Mutating a minibinder against a DUF3828 domain-containing protein

Target, a DUF3828 domain-containing protein from Cloacibacterium: MKNLIIIALFFSQLLNAQNFYKKISDKNINTERQTIAKNFIQEFLNKCENKNFTSFERFNVAKKFEMFLEEKLSYICQKNETDLGKIELQDFNSAYIHKTSLTTDPVELYVFNTKTEKNPDIQFLSVWIYQDRNYISGLVITKVKPFNLNKRN

Starting binder: MSEPAKEIISLLEEAISLDVKNSKKIYSDLKKVEKIIKNNSFSEEEKEIIAQILLILLHKMASEWDGSEGAKKVIELIIELLSLVADNPS

Folding the sequences together gives this model.
């Protein structure tokens, strides 16, 4: 009995240590944050396409990420155009939650299917949003889903 | 877990613990990670763990951005490492 309990607790801790992000079940996905993420990605893509490198005034963007975008948006847009061509946002894929510390709000990662003109291997655009204040704190475009790199079909 | 994967995780944990101002040290740790990934094969579980930790570091760098060229180079290297992990042969 004691050894079985110890094994179960150890196994539970191993699972938590291996999964820093936890998938949010479809029923529990916050539709407001999902919509914010979608709209932010679409505005980002529109700004790149139109070469409009102004701030994201319609969104709550975390201060440090906003400073990053102010400095780097035009470079990012140019590199994306060169390497990827036209980027088309597709359907929502999945969302994940991560609690980084006792002193920070949980952050959610919203993953969208994506197609690119020049690189069919790039398949996902994802946005980090803080749970408490819906502040956008990051964006990434990737070849594979961040948390399903090893999943078999 | 393999010894190379343990070394990567140790380097990434150190990088996450550093203030963004320490971009040279973070970059140096990530270059060591790059070398290990290029010289080893990893299981699918190991690749998933490494990718998750790289995403935590990427989010930290972006959300704590200090405007420095060093921080920019760190972010670019993390993105490259995510691709390198995904393409790593098992």

All structures and outcomes here were predicted computationally, not measured, and real binding may differ.

Candidate 1. The starting binder was the first reference, the running best on which each candidate was built and against which it was judged. Glu64→Asp shortened a helix 3 residue that only grazed target Lys64. The calculation rated the two alike, so the reference stayed. Aspartate also grazed that lysine, suggesting that side-chain length mattered little in so marginal a contact.

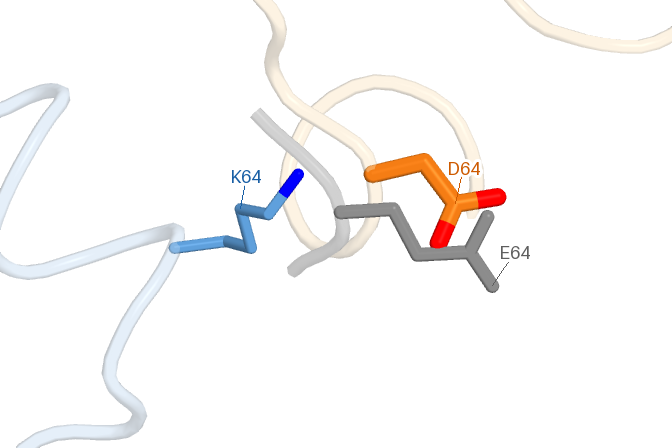
Glu64→Asp beside target Lys64, with the old side chain gray, the new one orange and the target's residues blue. These views use one predicted model apiece and draw its polar contacts as dashes; the description keeps to bonds found in a majority of the models.

Candidate 2. Glu44→Thr + Glu48→Gln removed two charges from helix 3. Glu44 had rested against target Asn150, while Glu48 had brushed target Phe147 and Asn150. The pair was predicted to strengthen binding and became the reference. Thr44 made no lasting contact, but Gln48 settled against target Phe147 and Leu149. A neutral amide may suit these nonpolar neighbors better than a carboxylate, though neither mutation was tested alone.

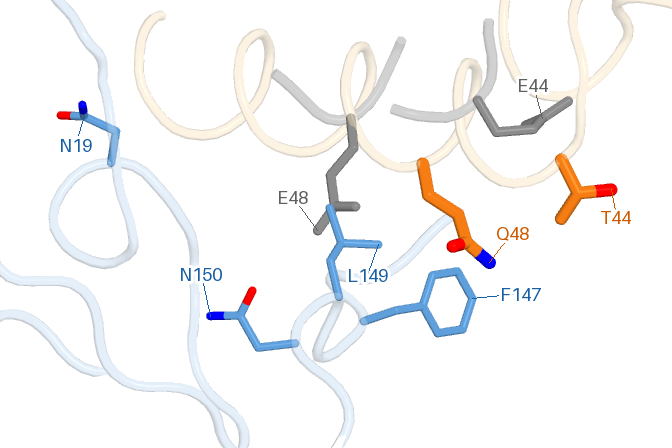
Glu44→Thr + Glu48→Gln with target Asn19, Phe147, Leu149 and Asn150.

Candidate 3. Glu13→Ile + Glu76→Val replaced a helix 1 residue with no stable partner and a helix 4 residue hydrogen-bonded to target Tyr75. This candidate underperformed in silico and was dropped. Ile13 met target Phe10, Phe11 and Leu14, whereas Val76 hardly reached Tyr75. The new hydrophobic contacts apparently did not repay the cost of replacing the glutamates.

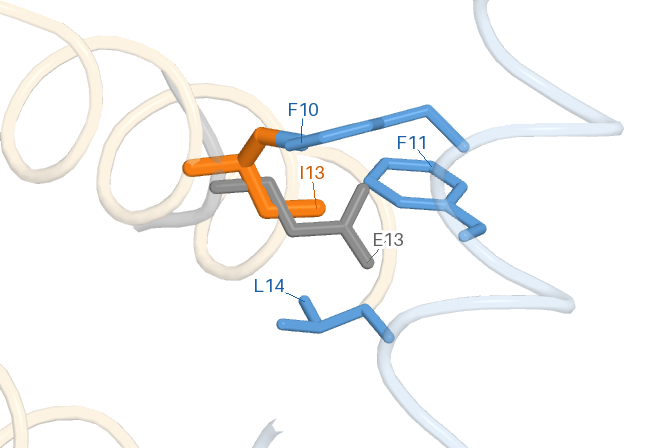
Glu13→Ile with target Phe10, Phe11 and Leu14.

Candidate 4. In Glu69→Trp + Glu76→Trp, the first glutamate had skimmed target Lys72 and the second had hydrogen-bonded to target Tyr75. The calculation disfavored the pair. Trp69 found no steady partner, Trp76 lay against Tyr75 without the bond, and binder His59 lost contact with target Tyr130. The bulky rings may have disturbed the fit, but their separate effects were unresolved.

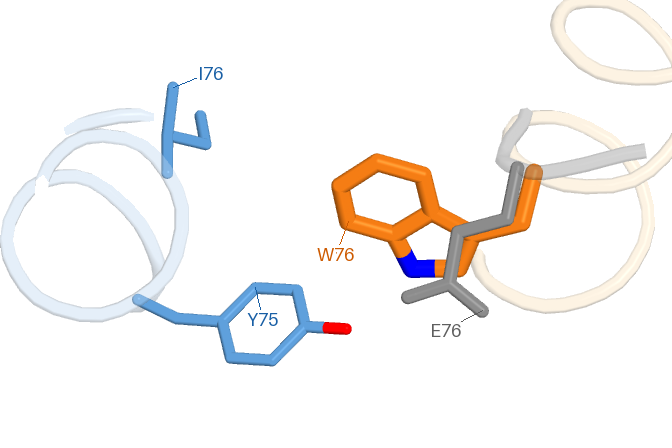
Glu76→Trp with target Tyr75 and Ile76.

Candidate 5. Trp65→Asp altered a loop residue nestled against target Met67, Phe68 and Lys72. Binding was predicted to weaken. Aspartate kept only Phe68, the binder shifted, and its Leu55 and His59 lost contacts with the target's strands. The broad indole ring probably helped seat the whole binder, a job that a small charged group could not do.

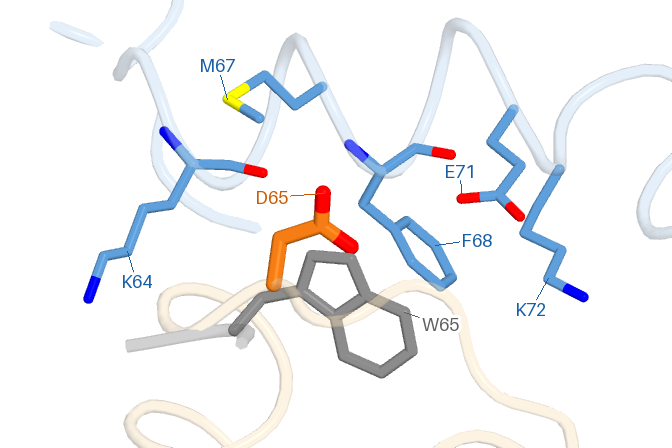
Trp65→Asp with target Lys64, Met67, Phe68, Glu71 and Lys72.

Candidate 6. Ile56→Gln + Leu82→Arg replaced an isoleucine touching target Asn19, Tyr21 and His98, and a leucine at the fringe of target Thr142 and Val144. The candidate underperformed the reference in silico. Gln56 retained only His98, Arg82 grazed Val144, and binder His59 and Glu76 each lost an interaction. Reduced packing at 56 or a charge beside nonpolar Val144 could have been responsible.

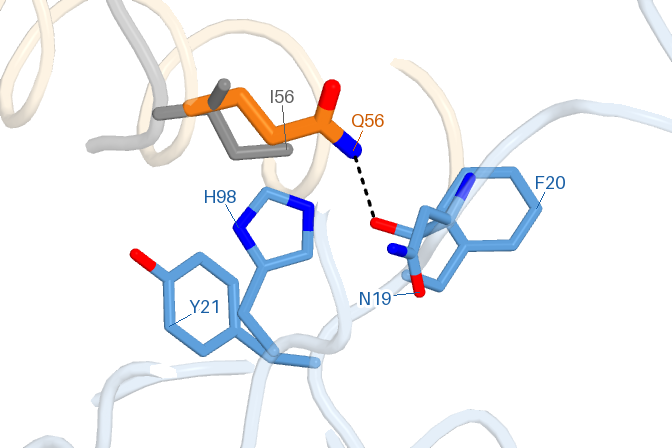
Ile56→Gln with target Asn19, Phe20, Tyr21 and His98.

Candidate 7. Glu69→Tyr changed the residue that lightly touched target Lys72. Predicted binding was essentially unchanged, and the reference stood. Tyr69 had no persistent contact. The hydrogen bond from binder Glu76 to target Tyr75 also vanished, so its loss alone was unlikely to explain candidates 3 and 4.

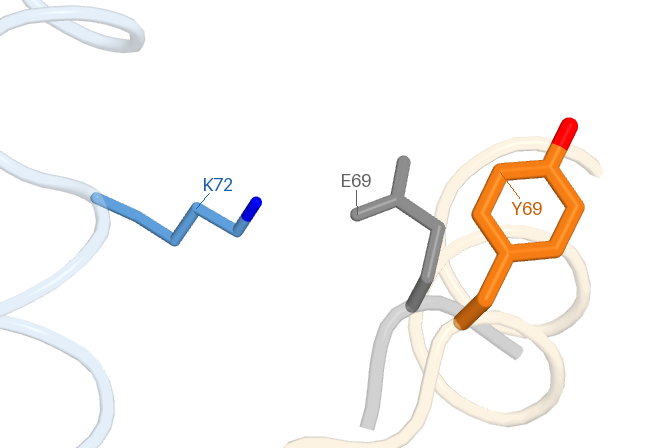
Glu69→Tyr with target Lys72.

Candidate 8. Glu64→Pro revisited the helix 3 position that grazed target Lys64. It was strongly disfavored by the calculation. The binder could no longer be placed reliably on the target. Proline lacks a backbone amide hydrogen and restricts backbone angles, so it may have distorted the helix end just before binder Trp65.

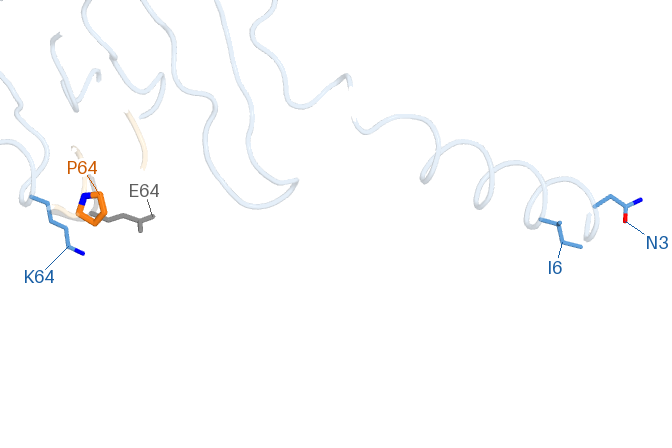
Glu64→Pro with target Asn3, Ile6 and Lys64.

Candidate 9. Ala62→Gln lengthened a helix 3 residue that scarcely reached target Lys64, Phe65 and Ser137. It outperformed the reference in silico by a wide margin and replaced it. Gln62 fitted against target Phe65, Phe68 and Gly138 and hydrogen-bonded to the backbone of target Leu139. Binder Trp65 also gained a hydrogen bond to target Glu71. Glutamine likely filled space that alanine left empty while finding a partner for its polar tip.

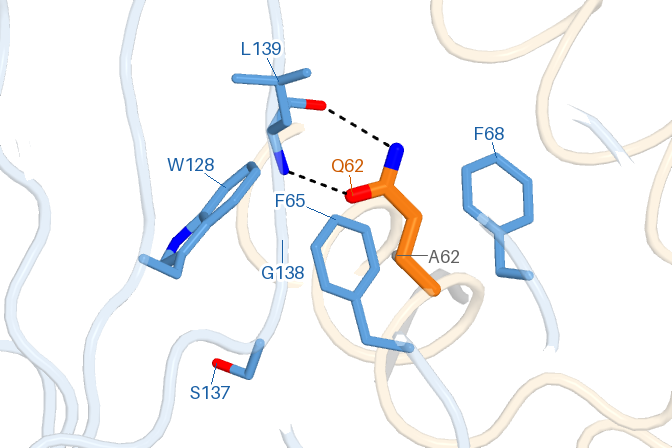
Ala62→Gln with target Phe65, Phe68, Gly138 and Leu139.

Candidate 10. Lys6→Trp changed a helix 1 residue with no regular target contact. The calculation showed no preference, and lysine was kept. Tryptophan was equally unengaged, presumably because this position lay outside the interface.

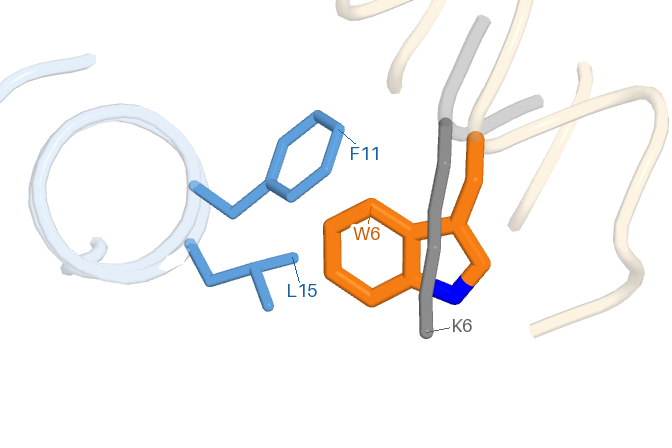
Lys6→Trp with target Phe11 and Leu15.

Candidate 11. Gln62→Ile + Ser63→Tyr replaced the glutamine bonded to target Leu139 and a serine loosely bordering target Lys64, Phe65, Tyr130 and Ser137. Together they were predicted to weaken binding greatly. Ile62 kept only target Phe65, while Tyr63 pressed against target Ala62, Tyr130 and Ser137. Binder Trp65 and Glu76 lost their hydrogen bonds to target Glu71 and Tyr75. Isoleucine's inability to bond with Leu139 was a plausible cause, but crowding by tyrosine may have contributed.

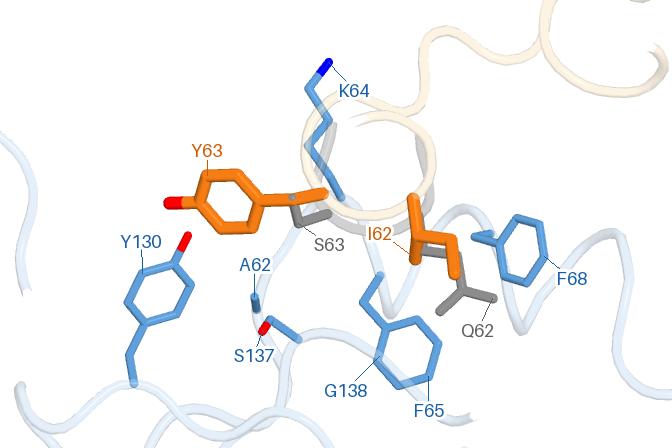
Gln62→Ile + Ser63→Tyr with target Ala62, Phe65, Phe68, Tyr130 and Ser137.

Candidate 12. Gln48→Leu + Gly67→Asn changed a residue then lying against target Leu149 and a loop glycine just within reach of target Glu71. The pair matched the reference in silico and was not retained. Leu48 contacted target Phe147 and Asn148, Asn67 skimmed target Met67 and Glu71, and binder Trp65 lost its hold on Glu71. Gains and losses may have canceled.

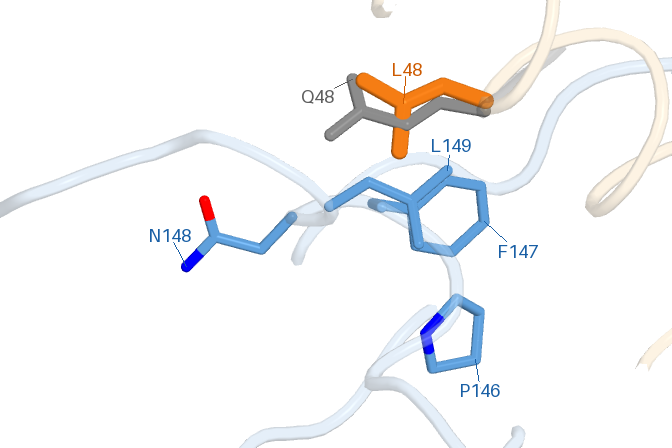
Gln48→Leu with target Pro146, Phe147, Asn148 and Leu149.

Candidate 13. Leu58→Phe enlarged a helix 3 residue seated on target Trp128 and Val140. It was neither favored nor disfavored by the calculation, so leucine stayed. Phenylalanine had the same partners, suggesting that either hydrophobic side chain covered this patch adequately.

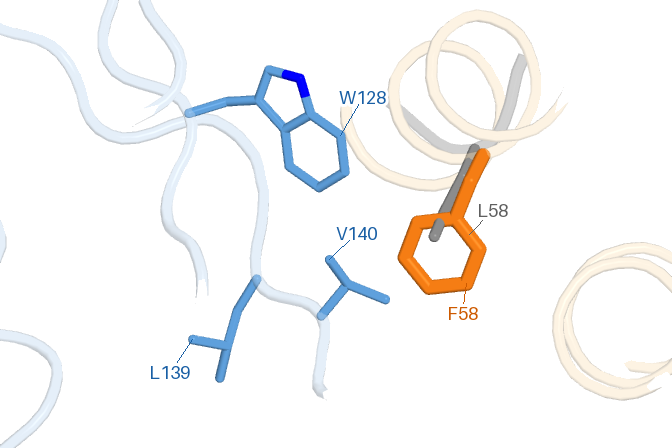
Leu58→Phe with target Trp128, Leu139 and Val140.

Candidate 14. Lys72→Phe replaced a helix 4 lysine that lay against the target's own Lys72. The calculation favored this mutation, and it was carried forward. Phe72 contacted target Phe68, Lys72 and Tyr75, and binder Glu69 formed a salt bridge with that lysine. The benefit probably combined relief of like-charge repulsion with added aromatic packing.

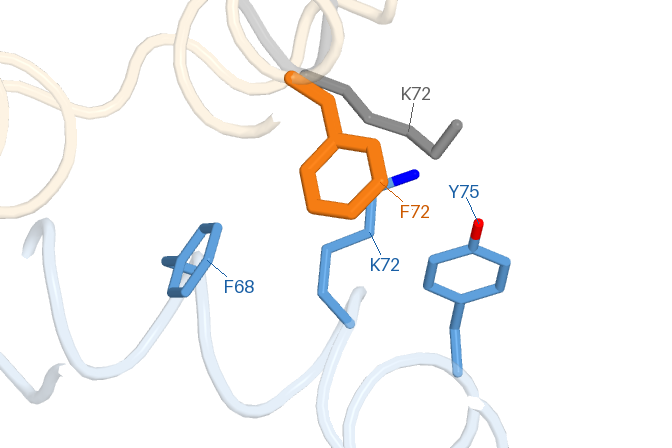
Binder Lys72→Phe with target Phe68, Lys72 and Tyr75.

Candidate 15. Ile56→Val trimmed the side chain resting on target Tyr21 and His98. Predicted binding held steady, and the reference was kept. Valine reached both partners, so isoleucine's extra carbon seemed dispensable.

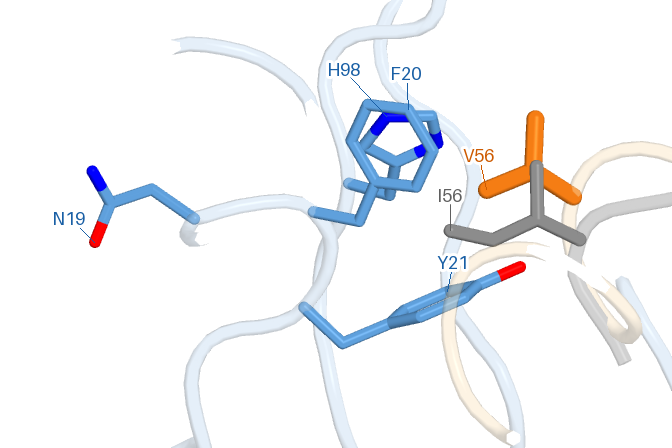
Ile56→Val with target Asn19, Phe20, Tyr21 and His98.

Candidate 16. Ile56→Asn put an amide where isoleucine touched target Tyr21 and His98. In silico it performed about as well as the reference, which remained in place. Asn56 kept both contacts and added hydrogen bonds to them, but binder Gln52 lost its bond to the backbone of target Phe147. That loss, or the cost of stripping water from the amide, may have offset the new bonds.

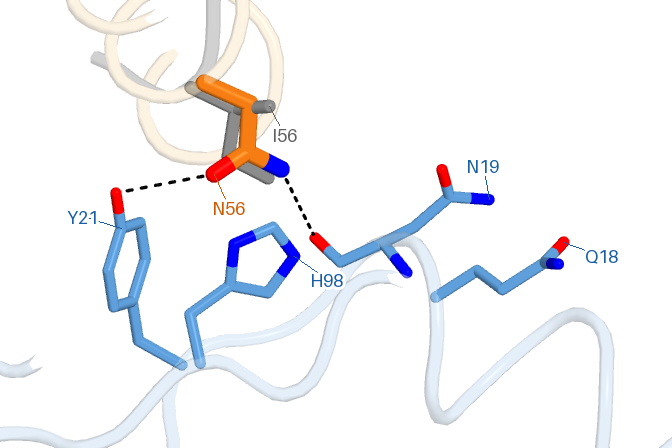
Ile56→Asn with target Gln18, Asn19, Tyr21 and His98.

Candidate 17. Glu13→Val returned to a helix 1 position without a stable partner. The calculation found little difference, and the mutation was not adopted. Val13 touched target Ile7, but hydrophobic contact with the target's N-terminal stretch appeared to add little.

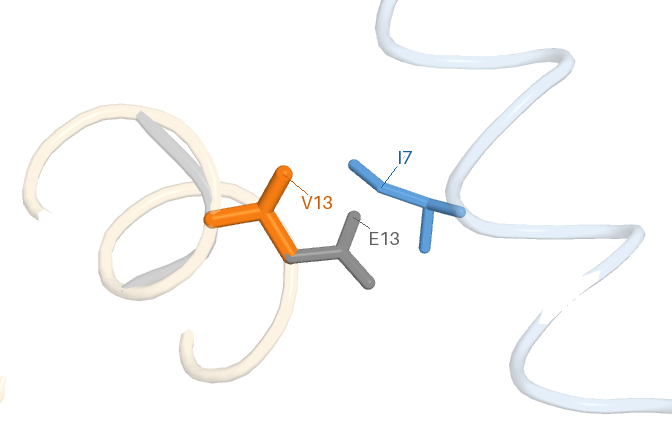
Glu13→Val with target Ile7, the old binder overlaid on the new pose.

The best design was candidate 14, carrying Glu44→Thr + Glu48→Gln + Ala62→Gln + Lys72→Phe. It far outperformed the start in silico, and its interface was predicted with confidence.

Final binder: MSEPAKEIISLLEEAISLDVKNSKKIYSDLKKVEKIIKNNSFSTEEKQIIAQILLILLHKMQSEWDGSEGAFKVIELIIELLSLVADNPS

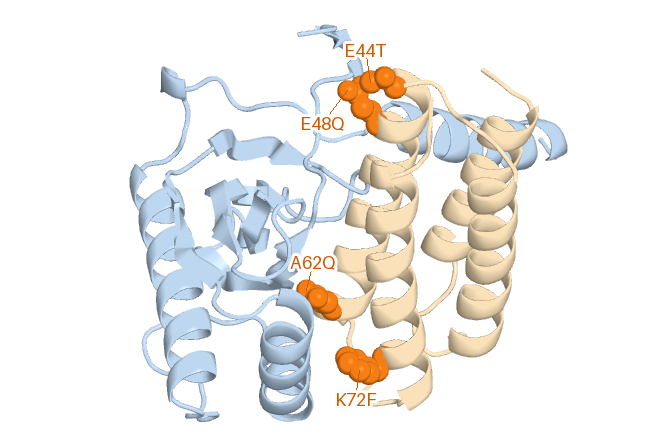
The final complex, with the target pale blue, the binder pale orange and the side chains that differ from the start as orange spheres.

The predictions favored an interface built from binder helices 3 and 4 and the loop between them. The clearest preferences surrounded target Phe68: a glutamine at binder position 62 to reach the backbone of target Leu139, a broad ring at 65, and an aromatic group in place of a positive charge at 72. Neutral residues at 44 and 48 were favored as a pair.

On the target's strands, binder Leu55, His59 and either leucine or phenylalanine at 58 covered Trp128. Binder Gln52 bonded to the target backbone and Asp87 paired with target Lys143, although these two, like Leu55 and His59, were never varied. Position 56 accepted isoleucine, valine or asparagine.

The calculations argued against proline at binder position 64, aspartate at 65, and the pairs Ile62 with Tyr63 and Gln56 with Arg82. Both pairs that replaced Glu76 were also disfavored, and hydrophobic additions to helix 1 brought no predicted gain.